Interviewer: The target is UPF0342 protein Plano_0846, from Bacilli: MTVNIYDDINKLESTFRSTDEFKKLEEAVAQVTADQEANELFKTFRDLQITLQQKQTQGEEITEEEMMNAQSTAQEAQQNEKILAMLEAEMGLSQMIEEVNRVLIKPVQSLYESM

The starting nanobody is: QVQLVESGGGVVQPGRSLRLSCAASGFDSGRSEIGWYRQAPGKQRELVASIRTSDGSTNYADSVKGRFTISRDNSKNTMYLQMNSLKPEDTAVYYCAKILFRVILNIWFWGQGTQVTVSS

Predicted structure:
């Protein structure tokens, strides 16, 4: 009998989509998308975060103006109730995904530790 | 809502100490890291010290190891940077930052910065 990890992965995905955490994020994303003002603000916020992360990783200079814009936009985004709900909903999911990753890494880590 | 407010900067002579504070509120669930970054004029922003919220582990830049100590007071939601044996090369704007580790894209929140000047 052949071991097939992908059947288990597909079942995990189905379970994940059924969690209250995923459904909260799905609804929160829908509310932001349907609100033009919130959607445009979130896109600006997201684009600034992408730029800052890329510059930090590549060692490029982040100017004082870029930092001020990022700070101001992050404050505006958090004051939008729909964006805030979306950010809070995704935080619940990130812990769940990290736990799955940790569980899968553990047996490999144990093999190396036993050497 | 994440809010970061720095304080404690100033002008000091070499060899002296300063203590920076960062009042940091918001989003205590999930994986995050809080820390201090600094940037001198014309230079890249660099990590000084950080604390991972999940297990309290710390990370320090080599240039500050043994001189700077990062700490947290969870009851006050405040992070501190104790800076001892300050040198002129420590002169910079110091920023408190909080990083929320997310599924697809990490989110950075930055404070306004506090100036530290070390000169004789």
């Amino acid at each position: 009998m052949t071991v097939n990890i992908y059947d288990d992965i597909n079942k995990l995905e189905s379970t994940f989509r059924s969690t209250d955490e995923f459904k909260k994020l799905e609804e929160a994303v829908a509310q932001v998308t349907a609100d033009q003002e919130a959607n445009e603000l979130f896109k600006t916020f997201r684009d600034l975060q992408i730029t800052l992360q890329q510059k930090q990783t590549q060692g490029e200079e982040i100017t004082e103006e870029e930092m001020m814009n990022a700070q101001s936009t992050a404050q505006e985004a958090q004051q939008n109730e729909k964006i805030l709900a979306m950010l809070e909903a995704e935080m619940g999911l990130s812990q769940m995904i990290e736990e799955v990753n940790r569980v899968l890494i553990k047996p490999v880590q144990s093999l190396y530790e036993s050497m | 809502q994440v809010q970061l407010v720095e304080s404690g900067g100033g002008v000091v002579q070499p060899g002296r100490s300063l203590r920076l504070s960062c009042a940091a509120s918001g989003f205590d669930s999930g994986r995050s890291e809080i820390g201090w970054y600094r940037q001198a004029p014309g230079k890249q922003r660099e990590l000084v010290a950080s604390i991972r919220t999940s297990d309290g582990s710390t990370n320090y830049a080599d240039s500050v190891k043994g001189r700077f100590t990062i700490s947290r007071d969870n009851s006050k939601n405040t992070m501190y940077l104790q800076m001892n044996s300050l040198k002129p090369e420590d002169t910079a704007v110091y920023y408190c930052a909080k990083i929320l580790f997310r599924v697809i894209l990490n989110i950075w929140f930055w404070g306004q910065g506090t100036q530290v000047t070390v000169s004789s």

However plausible, all structures and binding effects here are computed rather than measured.

Numbering each chain sequentially, is the binder variant S29N+I104Y predicted to improve on the start?

Designer: No, it is roughly equal. In CDR1, Asn29 rests against the target's Met91, which serine only grazes. In CDR3, Tyr104 turns a faint contact with target Glu90 into a backbone hydrogen bond. Binder Phe27 loses target Leu84, however, which may offset these gains. The start remains the current lead.

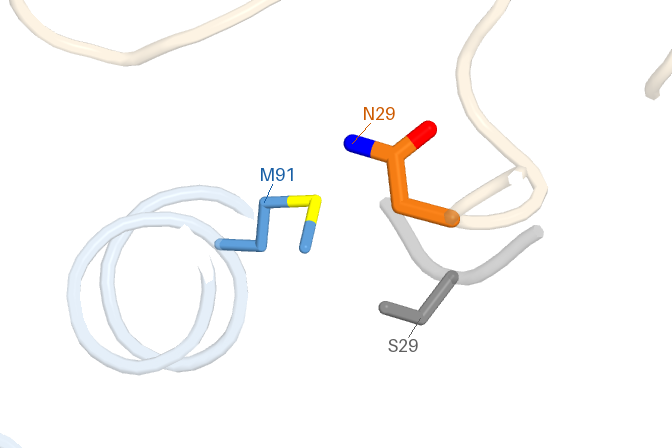
S29N beside target Met91, with the old side chain gray, the new one orange and target residues blue. In every panel, a dashed line is a polar contact in that particular model; the text goes by what most predictions agree on, which may be fewer bonds.

Interviewer: Is predicted binding impaired by V103I?

Designer: No, it's preserved. Like valine, isoleucine at this CDR3 position lies against the target's Glu90, Ser94 and Ile97 and hydrogen-bonds to Glu90 through its backbone. The extra carbon finds no new partner, and binder Gln1 loses a hydrogen bond to the backbone of target Gln78.

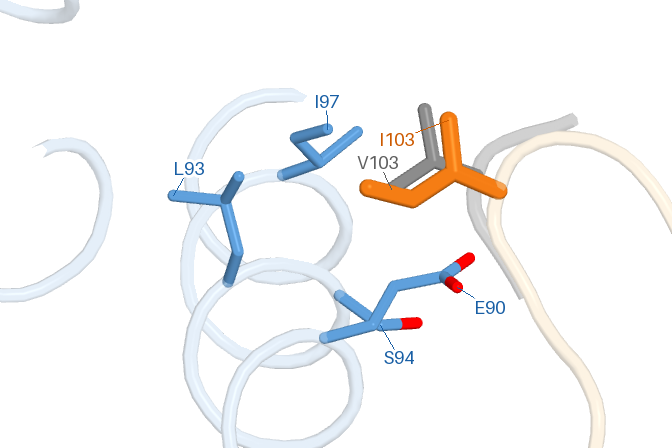
V103I with target Glu90, Leu93, Ser94 and Ile97.

Interviewer: Does L105V do anything to binding at all?

Designer: Not really, it's predicted to be neutral. Leu105 in CDR3 meets the target's Gln49 and Ile50, while the shorter valine reaches only Ile50. Elsewhere, binder Phe101 gains a backbone hydrogen bond to target Ser94, but some packing against target Leu87 and Met91 goes.

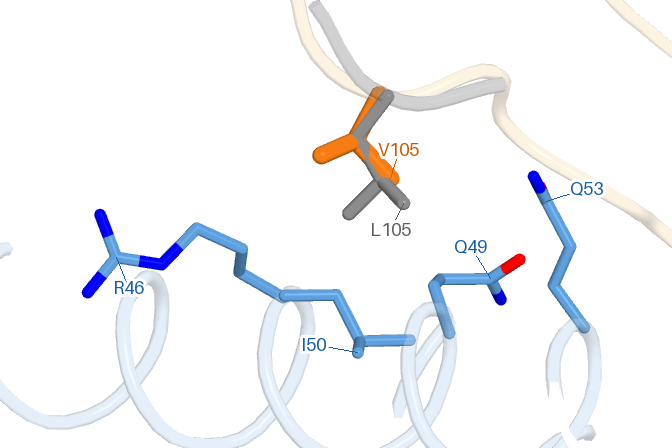
L105V with target Arg46, Gln49, Ile50 and Gln53.

Interviewer: Is R31N bad news for binding?

Designer: No, the prediction is neutral. Arg31 in CDR1 forms a salt bridge with target Glu98, and asparagine keeps in touch with it through a hydrogen bond. That suggests the positive charge is dispensable in this setting.

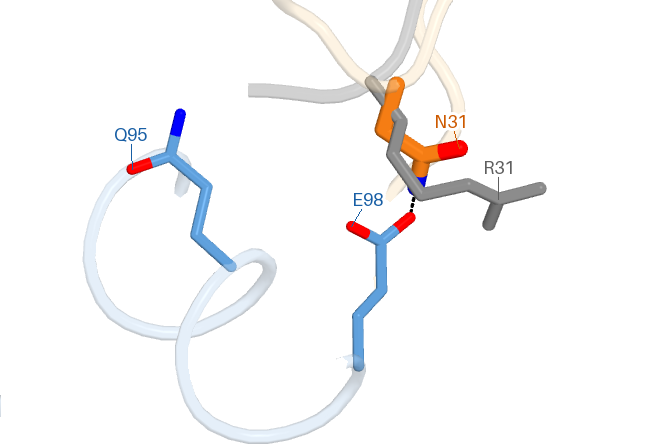
R31N with target Gln95 and Glu98.

Interviewer: Say G30T goes into the binder. Gain, loss or no real change?

Designer: No real change in computed binding. Gly30 in CDR1 skims the target's Met91 and Gln95, and threonine skims only Gln95. The binder's framework Tyr37 picks up target Gln56, but the added side chain itself finds little to hold.

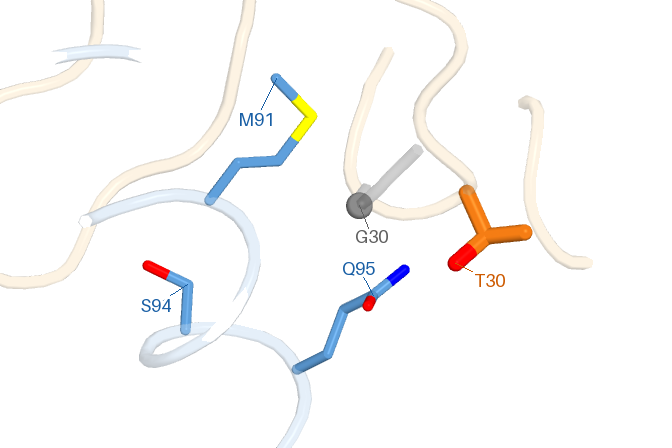
G30T with target Met91, Ser94 and Gln95.

Interviewer: Is N106F+F109W predicted to be an improvement on the current lead?

Designer: No, a step backward. In the current lead's CDR3, Asn106 brushes the target's Gln49 and Gln53, and Phe109 sits against target Ala74 and Gln78. The variant cannot be placed reliably on the target, so its contacts are unknown. Both replacements add bulk, and either might be hard to accommodate.

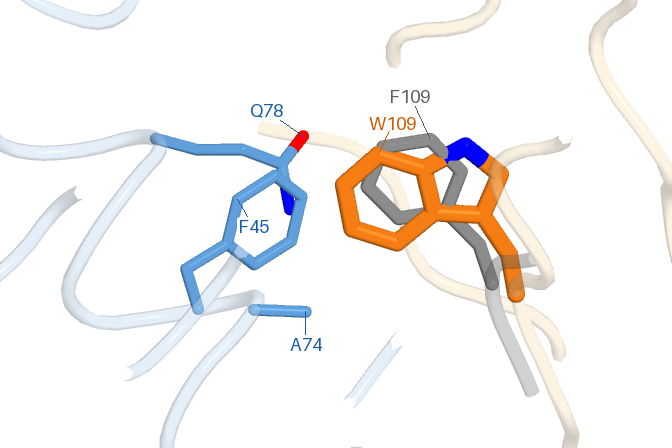
F109W with target Phe45, Ala74 and Gln78.

Interviewer: Does N106S impair binding?

Designer: No, modelled binding is preserved. Serine, also small and polar, stays at the fringe of the target's Gln49 and Gln53. Elsewhere, binder Phe101 gains a backbone hydrogen bond to target Ser94 while binder Gln1 loses its bond to target Gln78, perhaps an even trade.

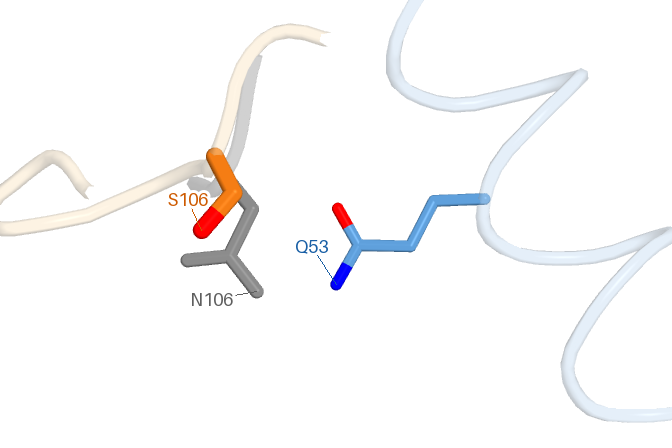
N106S beside target Gln53.

Interviewer: Does R31H+I104L have any effect on binding?

Designer: Not really, it's computed to be neutral. His31 gives up the salt bridge but lies against the target's Gln95 and Glu98. Leu104 has no lasting contact, where isoleucine has only a faint one with target Glu90. Binder Arg102 also loses its hold on target Leu87 without evident cost.

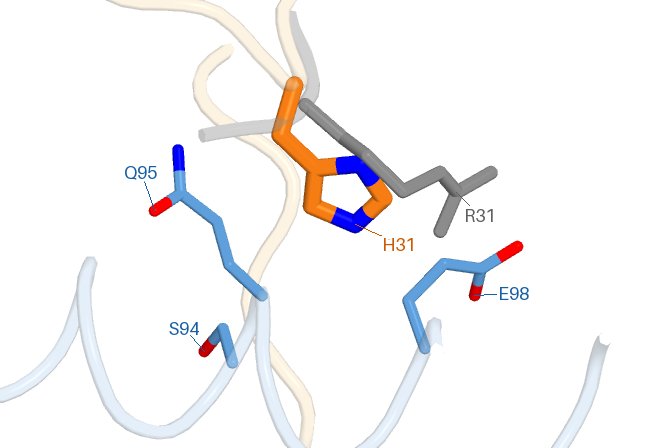
R31H with target Ser94, Gln95 and Glu98.

Interviewer: Frankly, is L105Y+F109H bad news?

Designer: No, it's neutral news for predicted binding. Tyr105 keeps leucine's partners and also reaches the target's Phe42 and Arg46. His109, smaller and more polar than phenylalanine, only grazes target Gln71, Ala74 and Gln78. A gain at one site may cancel a loss at the other, though the pair cannot establish that.

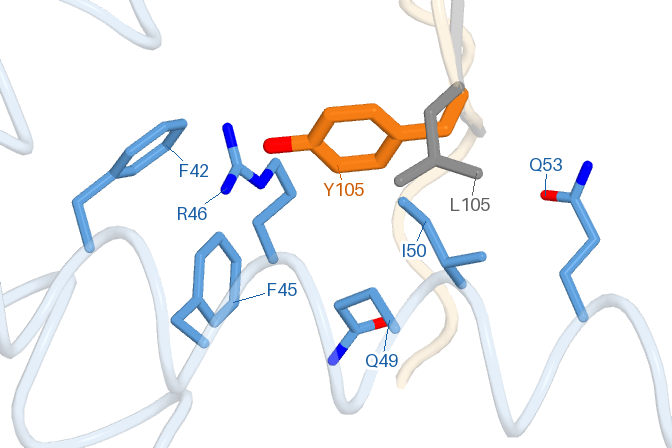
L105Y with target Phe42, Phe45, Arg46, Gln49, Ile50 and Gln53.

Interviewer: Suppose the binder carries V103L. Gain, loss or no real change?

Designer: No real change is predicted. Leucine keeps valine's contacts with the target's Glu90, Ser94 and Ile97, including the backbone hydrogen bond. This site seems to accept several aliphatic shapes.

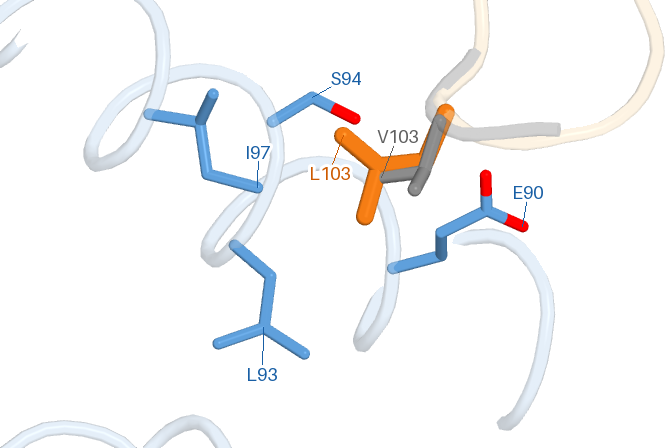
V103L with target Glu90, Leu93, Ser94 and Ile97.

Interviewer: Is S29I expected to improve on the current lead?

Designer: No, it's a step backward. Ser29 makes only glancing contact with target Met91, and with isoleucine the binder's placement becomes uncertain. Since asparagine is tolerated here alongside I104Y, the trouble may be a greasy, beta-branched side chain disturbing CDR1. The start is still the current lead.

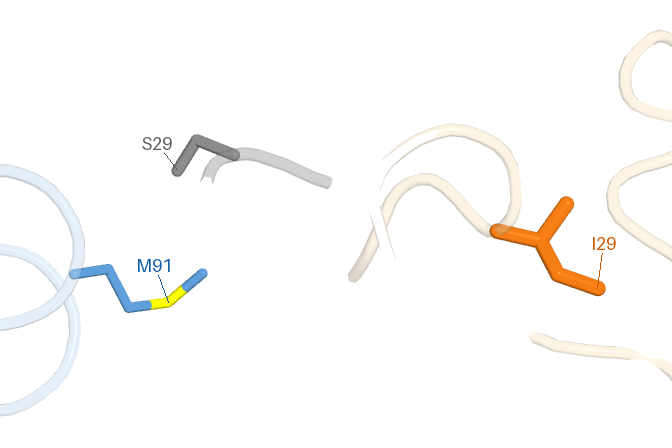
S29I laid onto the earlier design's pose, beside target Met91.

Interviewer: Is binding impaired by R102L?

Designer: Not at all; predicted binding is greatly enhanced. Arg102 in CDR3 lies against the target's Leu87 and Glu90 and hydrogen-bonds to the Leu87 backbone. Leucine gives up that bond and settles against target Glu90 and Met91. Binder Leu100 now meets Met91 too, and binder Phe101 gains a backbone hydrogen bond to target Ser94.

A compact hydrophobic side chain probably suits this methionine surface better than a long charged one, even with a glutamate next door. This variant becomes the current lead.

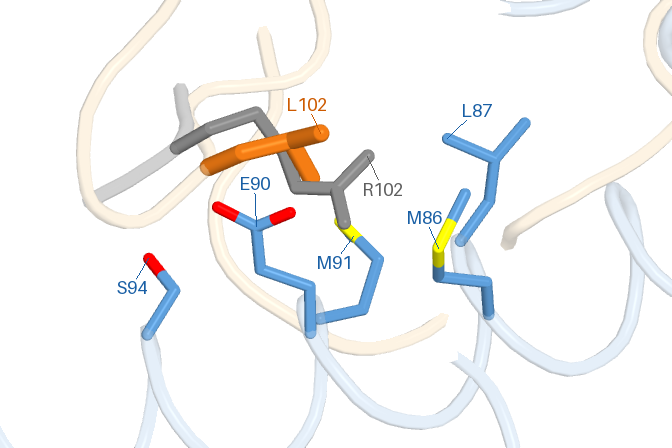
R102L with target Met86, Leu87, Glu90, Met91 and Ser94.

Interviewer: Does adding S32V+L105W do anything to binding?

Designer: Yes, it strengthens predicted binding. In the current lead, Leu105 rests only on target Ile50. Tryptophan spreads across the target's Phe42, Phe45, Arg46, Gln49 and Leu87 and hydrogen-bonds to Glu90, as suits a broad ring with an NH donor. In CDR1, Val32 brushes target Met91, where serine has no stable contact. Binder Leu102 also gains a backbone hydrogen bond to target Ser94.

The contacts point toward tryptophan, but neither replacement is tested alone. Both are carried forward.

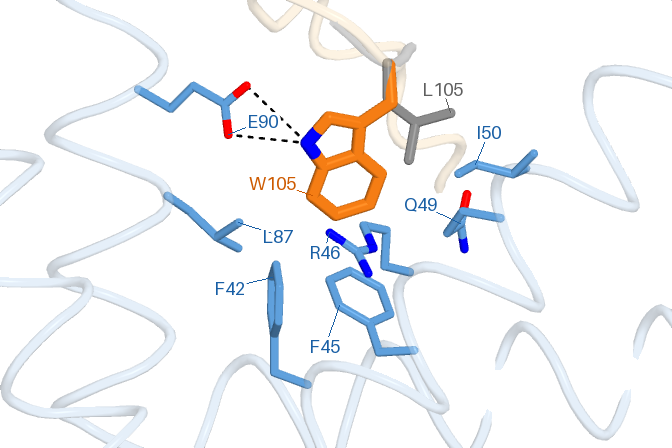
L105W with target Phe42, Phe45, Arg46, Gln49, Ile50, Leu87 and Glu90.

Interviewer: Is R31S+F109P bad news for binding?

Designer: Yes, predicted binding suffers badly. In the current lead, Arg31 lies along the target's Ser94, Gln95 and Glu98, with a hydrogen bond to Ser94 and the salt bridge to Glu98. Binder Phe109 covers target Ala74 and Gln78.

The variant has no trustworthy bound arrangement. Serine may be too short to stand in as asparagine or histidine can, while proline removes an aromatic ring and constrains the backbone. Either could be responsible, and neither is kept.

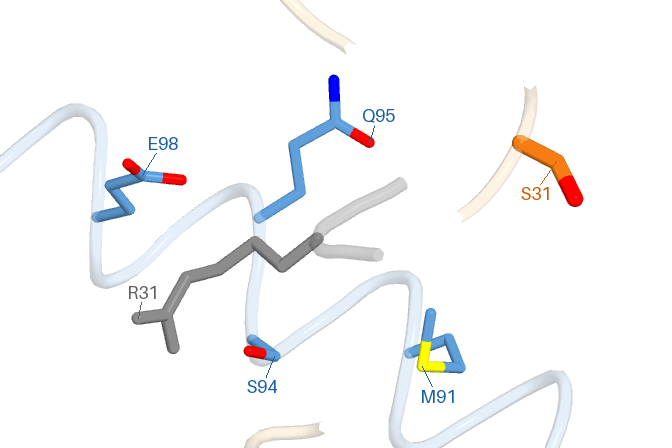
R31S laid onto the earlier design's pose, with target Met91, Ser94, Gln95 and Glu98.

Interviewer: Say V103Y+W108N goes in. Gain, loss or no real change?

Designer: A predicted loss. Tyr103 reaches target Glu98 with a hydrogen bond, but gives up valine's contacts with target Glu90 and Leu93, including the backbone bond to Glu90. In CDR3, Asn108 keeps a backbone bond to target Gln49 and adds a side-chain one, yet loses tryptophan's contact with target Gln56.

Backbone bonds to target Ser94 and Gln71 also disappear. The new polar contacts apparently do not repay the lost fit, and the current lead stays.

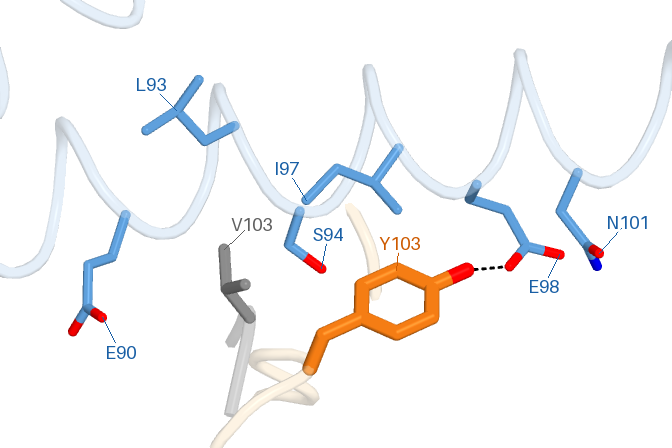
V103Y with target Glu90, Leu93, Ser94, Ile97, Glu98 and Asn101.

Interviewer: Is V103I+I107V predicted to be an improvement on the current lead?

Designer: Yes, an improvement. Ile103 keeps valine's contacts with the target's Glu90, Leu93, Ser94 and Ile97. Val107 in CDR3 retains target Phe45 but loses isoleucine's reach to target Gln49 and Leu87. The binder's framework Gln44 gains a hydrogen bond to the backbone of target Ile62.

These contacts don't readily explain the gain. V103I alone is neutral in the starting design, but the background now differs, so the credit stays with the pair. Both are carried forward.

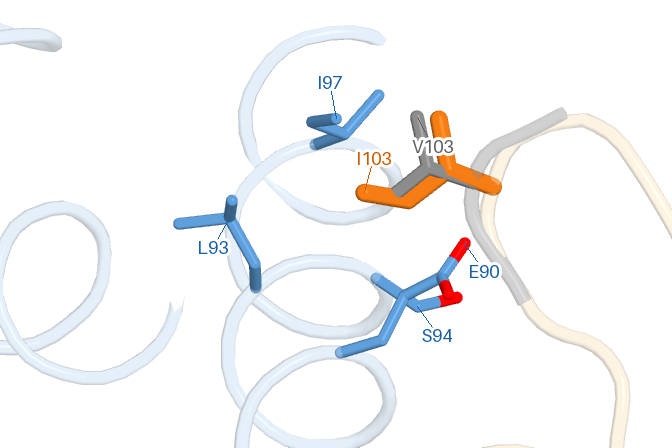
V103I with target Glu90, Leu93, Ser94 and Ile97.

Interviewer: Is binding impaired by L102K+I104R?

Designer: Yes, it's predicted to be impaired. Lys102 still meets the target's Glu90 and Met91, but exchanges leucine's backbone bond to target Ser94 for a bond to the backbone of target Leu87, as arginine makes. Arg104 finds no steady partner, losing isoleucine's light touch on Glu90.

Binder Ile103 also loses target Leu93, and binder Trp105 loses target Leu87 and its bond to Glu90. Added positive charge may unsettle this stretch of CDR3, consistent with the R102L result. Neither replacement is kept.

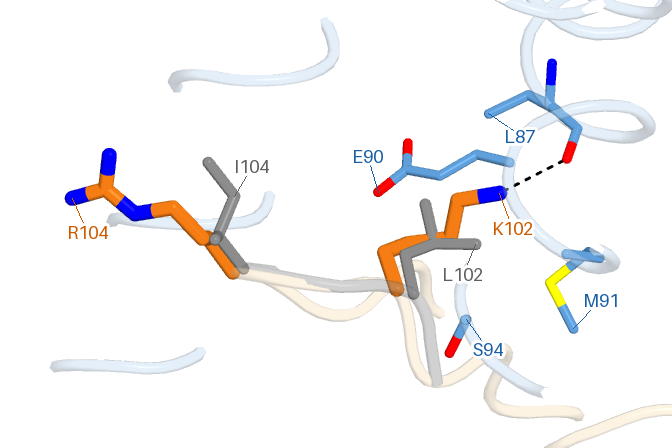
L102K+I104R with target Leu87, Glu90, Met91 and Ser94.

Interviewer: Which design ranks best overall?

Designer: The one carrying S32V+R102L+V103I+L105W+I107V. It is predicted to bind far better than the start, and its interface is modelled with confidence.

Its sequence is: QVQLVESGGGVVQPGRSLRLSCAASGFDSGRVEIGWYRQAPGKQRELVASIRTSDGSTNYADSVKGRFTISRDNSKNTMYLQMNSLKPEDTAVYYCAKILFLIIWNVWFWGQGTQVTVSS

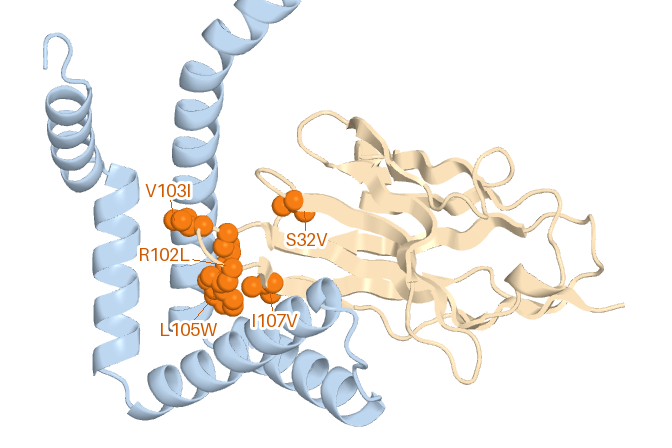
The whole final complex, with the target pale blue, the binder pale orange and side chains that differ from the start as orange spheres.

Interviewer: What does this target want from a binder?

Designer: The predictions favor a largely hydrophobic CDR3 laid against the target's helices, held by backbone hydrogen bonds to target Gln49, Gln53, Glu90 and Ser94. The clearest preference is leucine at binder position 102, against target Glu90 and Met91. Position 103 suits an aliphatic side chain facing target Leu93 and Ile97.

With less certainty, since the evidence comes from paired replacements, they favor tryptophan at 105 beside target Phe42 and Phe45, valine at 107, and keeping the aromatic Trp108 and Phe109.

Outside CDR3, binder Phe27 covers target Leu84, Leu87 and Met91, and position 31 suits a polar side chain able to reach target Glu98. The framework contributes too, with binder Arg45 and Trp110 against target Met67.

The predictions argue against isoleucine at 29 and positive charge at 102, and against the pairs N106F+F109W, V103Y+W108N and especially R31S+F109P. They favor preserving the loop's packing and backbone bonds over adding side-chain hydrogen bonds at their expense.